Nanobody design against a Paenibacillus amino acid decarboxylase

The binder, a nanobody, covers a surface of helices and adjoining loops on an amino acid decarboxylase from Paenibacillus, possibly a single domain of the enzyme. This surface mixes nonpolar and charged side chains. All structures and binding outcomes here come from computed models of the complex, with nothing measured.

Target sequence: MLDVNYKGDVAILDLRESVLRGEHPKQELMQFVSEAKQGTVIEIHLPHRAEPLVAALESLGISSIINQLEDNHFRLMCVKM

Starting nanobody: QVQLVESGGGLVQAGGSLRLSCAASGSVSSILLVGWYRQAPGKERELVAAILIIGGATYYADSVKGRFTISRDNAKNTVYLQMNSLKPEDTAVYYCAAQDYDGDYDYWGQGTQVTVSS

Structure prediction before any mutation:
Amino acid sequence: MLDVNYKGDVAILDLRESVLRGEHPKQELMQFVSEAKQGTVIEIHLPHRAEPLVAALESLGISSIINQLEDNHFRLMCVKM
Amino acid sequence: QVQLVESGGGLVQAGGSLRLSCAASGSVSSILLVGWYRQAPGKERELVAAILIIGGATYYADSVKGRFTISRDNAKNTVYLQMNSLKPEDTAVYYCAAQDYDGDYDYWGQGTQVTVSS
């Protein structure tokens, strides 16, 4: 079950601890993104640069950008078009 | 394919220390996360500690925080679990496991016994 926090039209998912516990809910995440309302900004926090996630989003036609904010803290941003 | 081999287990008195090693071989460049799990007789396997191979972020279960330290040696493709201040409750078979970028633990070692006597 994904823990999603909304700030206006921004859906924020902080997956850093769950990834470290080996809880990688790829299917739930991809379903969340596919079902998100058009215009939703999706902000995902990760402990590593998740290039496979970028590729998975591309397969749904969704471009994304990953930026490193700090050691062990990456932020992936995309917009549901 | 990735193979994991644990070592360093044994018998130790309460309050003592042990260092476990998890040596990885094979397609090690695909490994994202290495975790140490333990299983006592009649209990479910539980995650004890984990480390990201790139970046080095760590996780510890509440029961071991402050006593156990997970670390890595990239040159040796080895992950360590330093276990200090051991308690009888830490008695278990300890397994290392590795997860690739798809998020499942696909590779498991054979396990190493840790026995802590009072």
């Amino acid at each position: 079950m994904l823990d999603v926090n909304y700030k206006g039209d921004v859906a924020i998912l902080d997956l850093r601890e769950s990834v470290l516990r080996g809880e990688h809910p790829k299917q739930e995440l991809m379903q969340f993104v596919s079902e998100a309302k058009q215009g939703t900004v999706i902000e995902i926090h990760l402990p590593h640069r998740a290039e496979p996630l970028v590729a998975a989003l591309e397969s749904l036609g969704i471009s994304s950008i990953i930026n490193q904010l700090e050691d062990n803290h990456f932020r992936l941003m995309c917009v549901k078009m | 394919q990735v193979q994991l081999v644990e070592s360093g287990g044994g018998l130790v008195q309460a309050g003592g220390s042990l260092r476990l090693s998890c040596a990885a071989s094979g397609s090690v460049s695909s490994i994202l996360l290495v975790g140490w799990y333990r299983q006592a007789p009649g209990k479910e396997r539980e995650l004890v500690a984990a480390i990201l191979i790139i970046g080095g972020a760590t996780y510890y279960a509440d029961s071991v925080k402050g006593r156990f330290t997970i670390s890595r040696d990239n040159a040796k493709n080895t992950v360590y679990l330093q276990m200090n201040s051991l308690k009888p409750e830490d008695t278990a078979v300890y397994y290392c496991a590795a997860q690739d970028y798809d998020g499942d633990y696909d590779y498991w070692g054979q396990g190493t016994q840790v026995t802590v006597s009072s």

Numbering runs sequentially along each chain, without an antibody scheme. Initially, the binder's L33, L52, A57 and Y59 gather around target L20, while its L32 and Y101 meet target H48. Every change is in the binder, and each variant is made from the working design, the best so far.

1. For G55N+Y101N, predicted binding is about steady. In CDR2, G55 only grazes target N72, whereas asparagine hydrogen-bonds to the backbone of target P47. In CDR3, N101 gives up the tyrosine's contacts with target H48 and P52. Gain and loss may cancel, and neither change is kept.

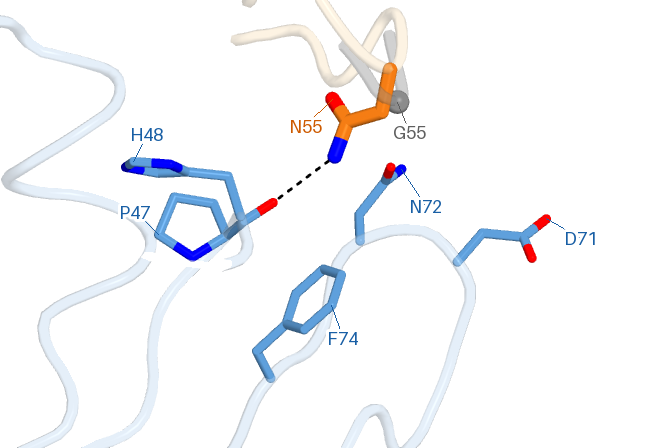
G55N near target P47 and N72, with the old side chain gray, the new one orange and target residues blue. These views use one predicted model apiece and draw its polar contacts as dashes; only those that persist from model to model count as bonds in the text.

2. G56R+Y101W is predicted to reduce affinity. G56 lies at the edge of target N72, and Y101 rests against target H48 and P52. Both replacements add bulk, but the model cannot place this variant reliably, so the cause stays open.

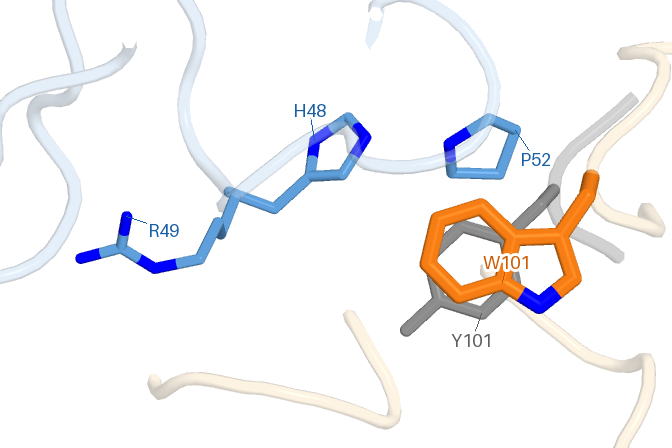
Y101W beside target H48, R49 and P52.

3. For the L32F+L52Y variant, predicted affinity falls. L32 in CDR1 touches target H48, and L52 in CDR2 fits against target L20 and P47. Aromatic rings may crowd these sites, though there is no dependable complex to confirm it.

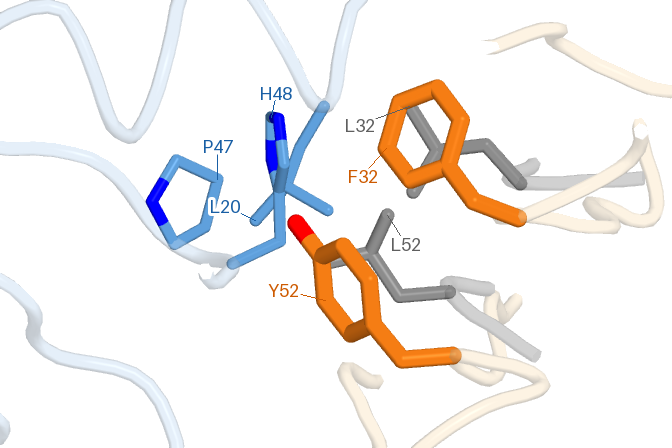
L52Y and L32F with target L20, P47 and H48.

4. If L33F+G103D goes ahead, the working design is expected to remain the better binder. L33 contacts target L20, while G103 in CDR3 skims target H24. The placement becomes uncertain, leaving the larger ring and the added charge both suspect.

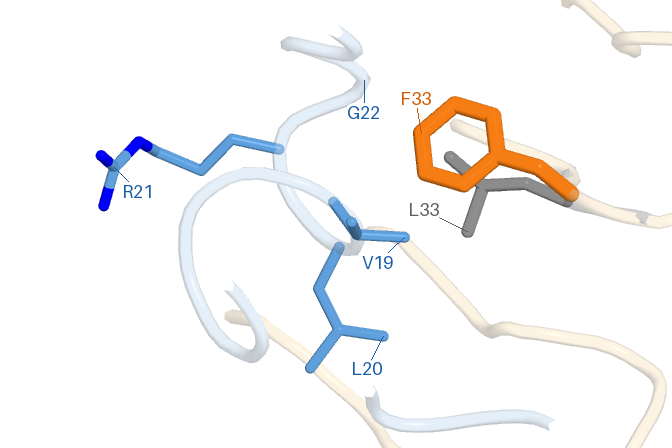
L33F near target V19 and L20, with the variant laid onto the earlier design's pose.

5. For L33V+D102A, modelled binding is lower. Valine shortens the side chain facing target L20, and alanine cannot form the salt bridge that D102 makes with target K26. Losing that charge pair is a plausible cost, but no trustworthy structure emerges.

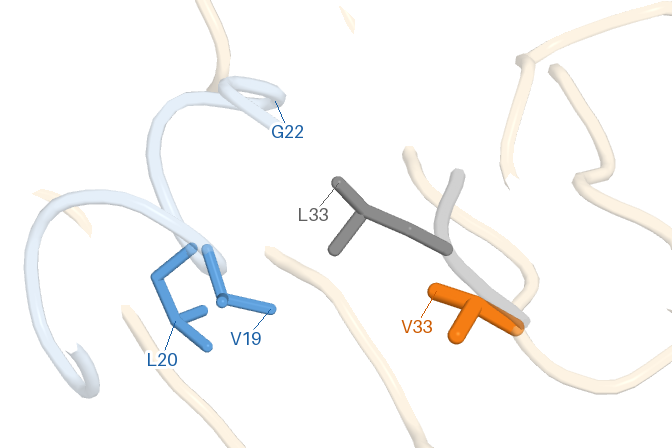
L33V beside target V19, L20 and G22.

6. L32A+Y105L is predicted to weaken binding. Both changes shrink contacting side chains: L32 meets target H48, and Y105 lies over target G22. A glycine leaves backbone exposed, which may suit a flat ring, although this variant's orientation is unresolved.

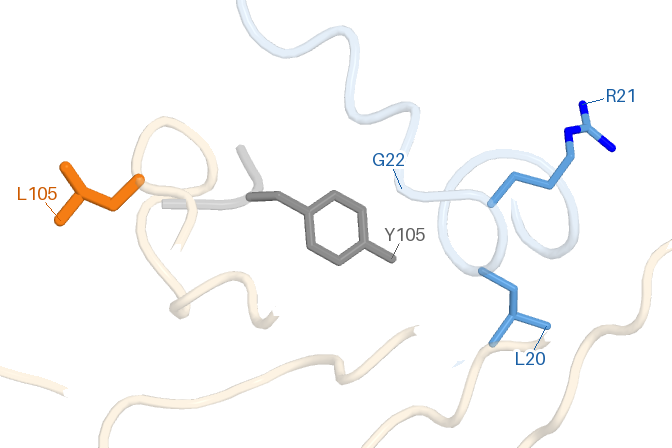
Y105L near target L20, R21 and G22, with the variant superposed on the earlier design's pose.

7. For the I54S+G103W variant, predicted affinity rises. Position 54 makes no lasting contact before or after. Where G103 only brushed target H24, tryptophan spreads across V19, H24, P25, K26 and H48. Nearby, the binder's D104 gains a salt bridge and D102 a backbone hydrogen bond, both with target K26. Burial of the large ring probably drives the gain, and this pair enters the working design.

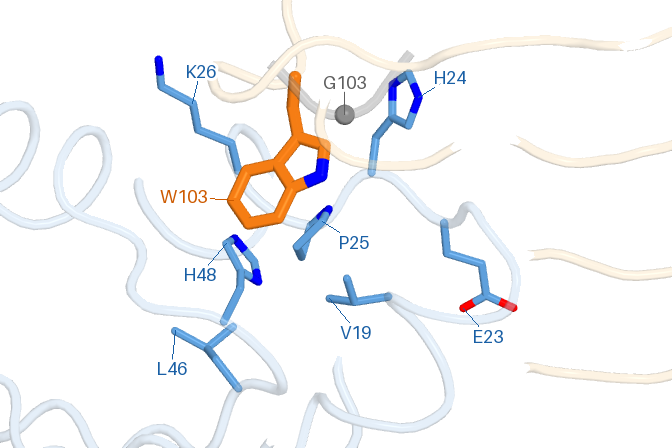
G103W among target V19, H24, P25, K26 and H48.

8. With L33V+L52S, the working design is expected to be outperformed by a wide margin. V33 retains contact with target L20. S52 leaves L20 but stays against target P47 and hydrogen-bonds to its backbone. The binder shifts: A50 reaches target L20, and S54 touches target R49 and bonds to its backbone. Meanwhile A57 loses target L20 and N72, and Q99 loses its bond to target G22. Smaller side chains may let the loops settle closer. Both changes are kept, and L33V evidently fares differently here than alongside D102A.

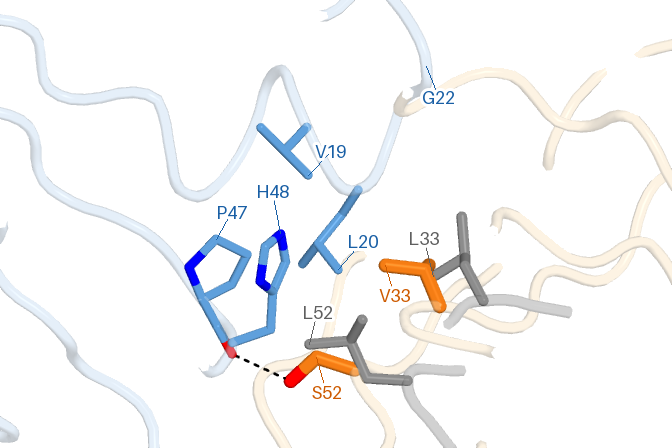
L52S and L33V with target L20, P47 and H48.

9. For W103G+Y105K, predicted binding is much lower. W103 by now nestles among target L15, V19, K26, L29, L46 and H48, hydrogen-bonding to H48. Y105 covers target G22 and bonds to the backbone of L20. Neither replacement holds a contact, and D102 loses its backbone bond to target K26. A new bond from binder D106 to target H24 apparently cannot make up for two missing rings.

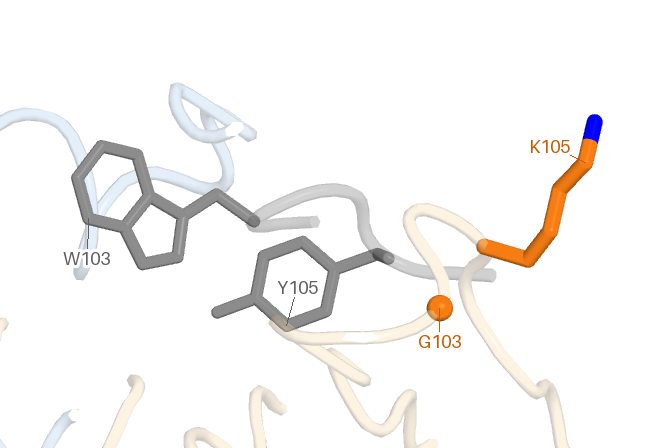
W103G and Y105K, with the old binder laid onto the new pose and no target residue close enough to draw.

10. Y101W+D104R is predicted to enhance affinity. Y101 at this stage touches only target P52, while the broader tryptophan reaches K26, P52, L53 and A56. R104 lies against target P25, which aspartate scarcely reached. Both seem to bury more nonpolar surface, and both are carried forward. Y101W's different showing in variant 2 may reflect G56R or the earlier binding position.

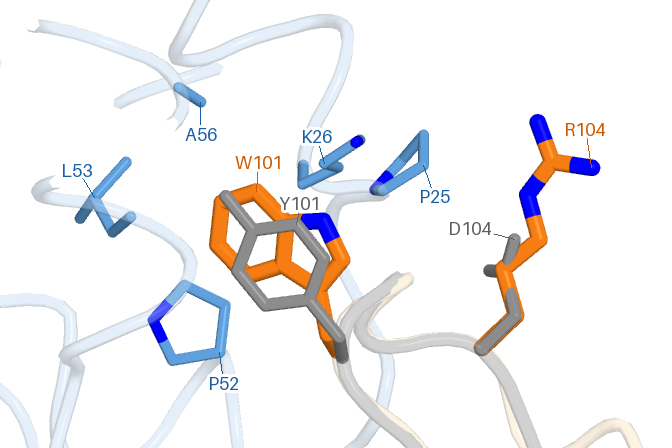
Y101W and D104R with target P25, K26, P52, L53 and A56.

11. For the S54R+Y59G variant, modelled affinity falls sharply. Arginine replaces the serine bonded to the backbone of target R49, potentially bringing like charges together. Glycine removes the ring spanning target E17, L20 and R21. Either could hurt, and the complex is too uncertain to tell.

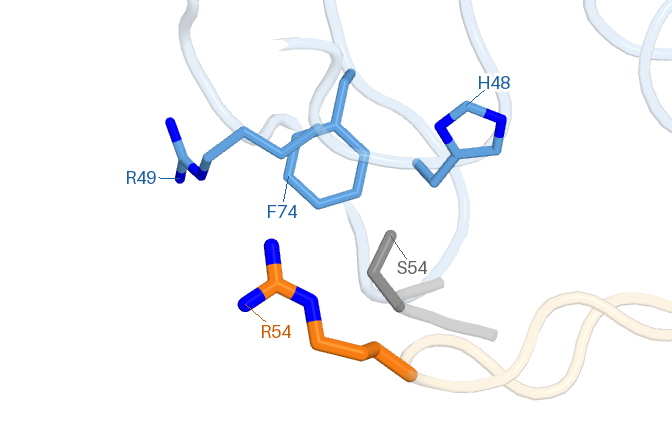
S54R near target H48, R49 and F74.

12. If L32G+R104K goes ahead, the working design is expected to remain far the better binder. G32 hardly reaches the leucine's partner, target H48, and K104 gives up target P25 to graze H24. Binder A50, A57 and Y59 also lose contacts, although A57 regains target L20. The disturbance thus seems to spread into CDR2.

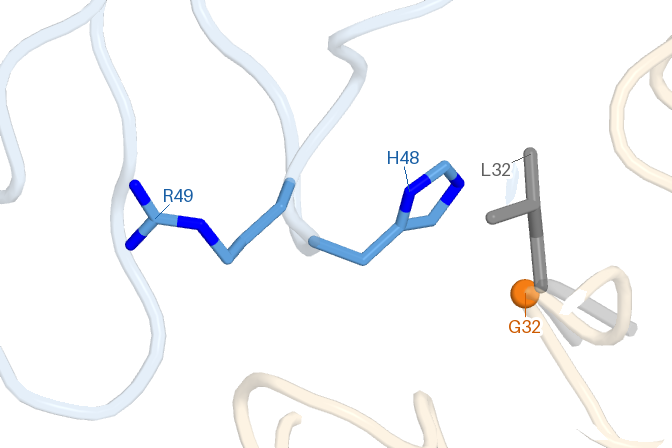
L32G beside target H48 and R49.

13. For G56E+Y59F, predicted binding is lower. F59 keeps the tyrosine's contacts with target E17, L20 and R21, and E56 merely brushes target D71 and N72. The contacts do not explain the decline, though repulsion from D71 or loss of the hydroxyl could contribute.

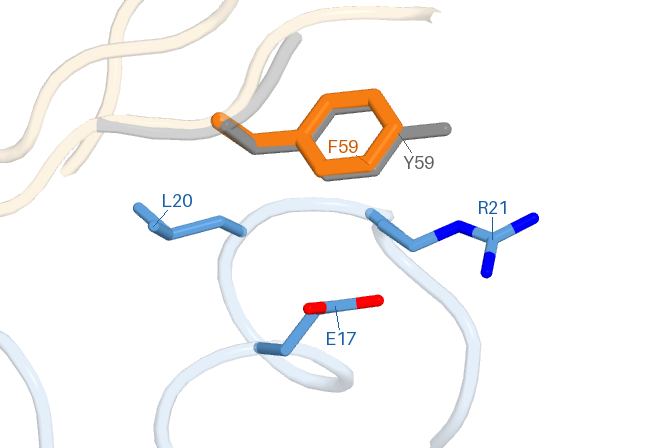
Y59F against target E17, L20 and R21.

14. Y59S+Y105H is predicted to reduce affinity greatly. S59 hydrogen-bonds to target E17 and still touches L20, but loses R21. H105 lacks the tyrosine's bond to the backbone of target L20 and only skims R21 and G22. Binder R104 also leaves target P25. One new polar bond seems a poor trade for the reach of two tyrosines.

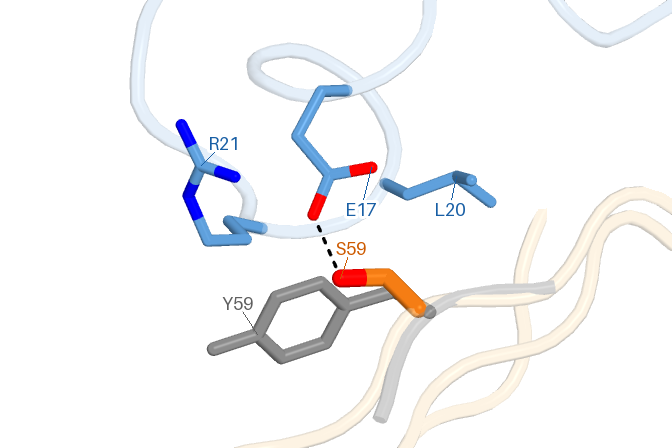
Y59S with target E17, L20 and R21.

15. For the L32F+A50E variant, expected affinity falls steeply. Phenylalanine enlarges the residue against target H48, and glutamate puts a charge where A50 meets target L20. Burying a charge beside leucine is usually costly, but no reliable binding position is found to check this.

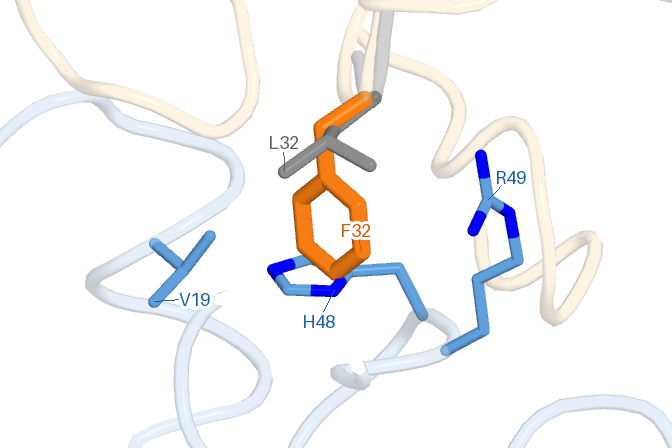
L32F near target V19, H48 and R49, with the variant laid onto the earlier design's pose.

16. With Q99I+W103T, the working design is predicted to stay well ahead. Isoleucine's side chain cannot reproduce the hydrogen bond that Q99 now makes to the backbone of target V19. Threonine is probably too small to fill the tryptophan's site. The model settles on no clear arrangement.

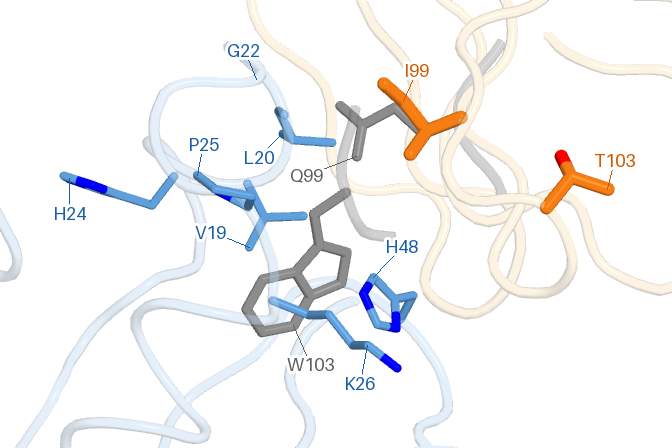
W103T and Q99I near target V19, K26 and H48, with the variant superposed on the earlier design's pose.

17. For S52Y+W103G, computed binding is much lower. A bulky ring replaces the serine bonded to the backbone of target P47, and glycine removes the binder's most extensive contact. The placement is doubtful, but the result echoes both earlier losses of W103, each also paired with another change.

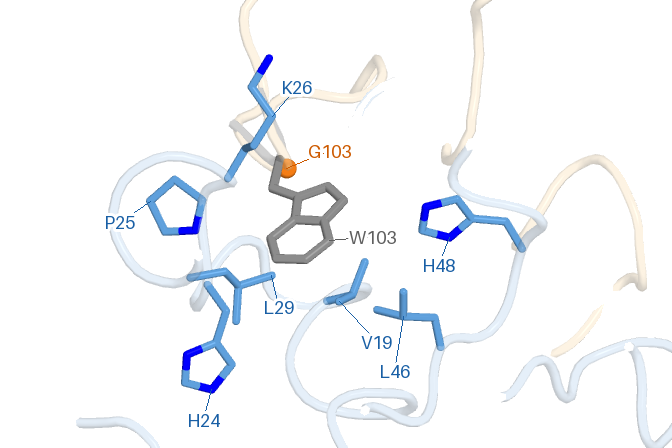
W103G amid target V19, K26, L29, L46 and H48.

18. A57T+Y59N is predicted to weaken binding markedly. Threonine adds a branch where A57 now touches target P47, and asparagine offers less surface than tyrosine to target E17, L20 and R21. Crowding and lost contact are both possible, with no credible complex to separate them.

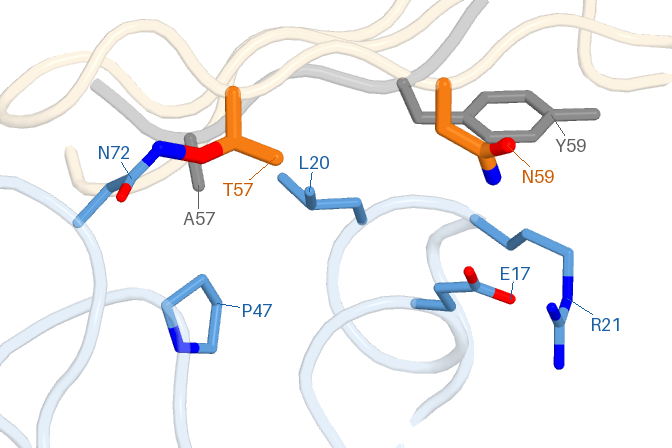
A57T and Y59N with target E17, L20, R21 and P47.

19. For the G55H+R104Y variant, predicted affinity falls a long way. G55 sits just off target P47, D71, N72 and F74, where histidine may lack room. Tyrosine replaces the flexible arginine lying against target P25. The binder's position is again uncertain, so neither change can be singled out.

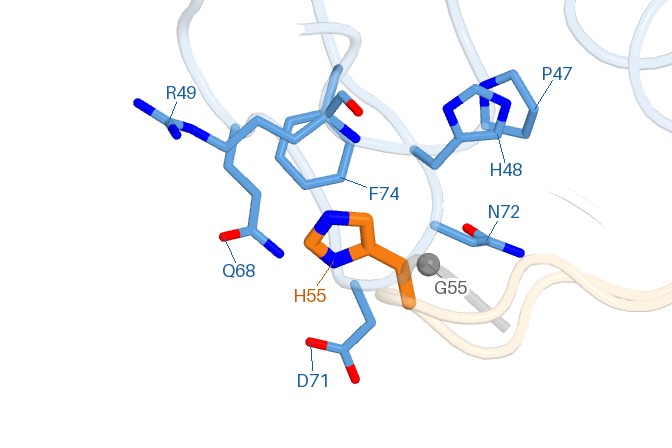
G55H near target P47, D71, N72 and F74.

The best design is variant 10, which carries L33V+L52S+I54S+Y101W+G103W+D104R. It has a confidently modelled interface and is predicted to bind far better than the starting nanobody.

Final sequence: QVQLVESGGGLVQAGGSLRLSCAASGSVSSILVVGWYRQAPGKERELVAAISISGGATYYADSVKGRFTISRDNAKNTVYLQMNSLKPEDTAVYYCAAQDWDWRYDYWGQGTQVTVSS

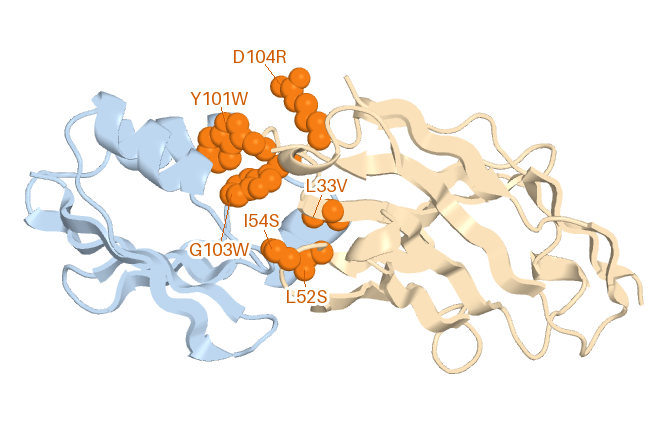
The final complex, with the target pale blue, the binder pale orange and side chains that differ from the start as orange spheres.

For this target, the predictions favor large aromatic side chains in CDR3. Binder W103 fills the largely nonpolar site between target V19, L29, L46 and H48, W101 covers target P52, L53 and A56, and Y105 lies over target G22. Around them, R104 supplies a long side chain against target P25, and Q99 and D102 hydrogen-bond to the target's backbone.

In CDR1 and CDR2, the predictions mostly favor compact residues: nonpolar V33 and A50 against target L20, A57 against target P47, and serines at 52 and 54 that bond to the backbone of target P47 and R49. Two larger binder residues appear worth keeping, L32 against target H48 and Y59 across target E17, L20 and R21.

The models argue against shrinking the aromatics at binder positions 59, 103 and 105, placing rings at 32, 33 or 52, and adding charge at 50, 54 or 56. Because every change is tested in a pair, these preferences are inferences about individual positions.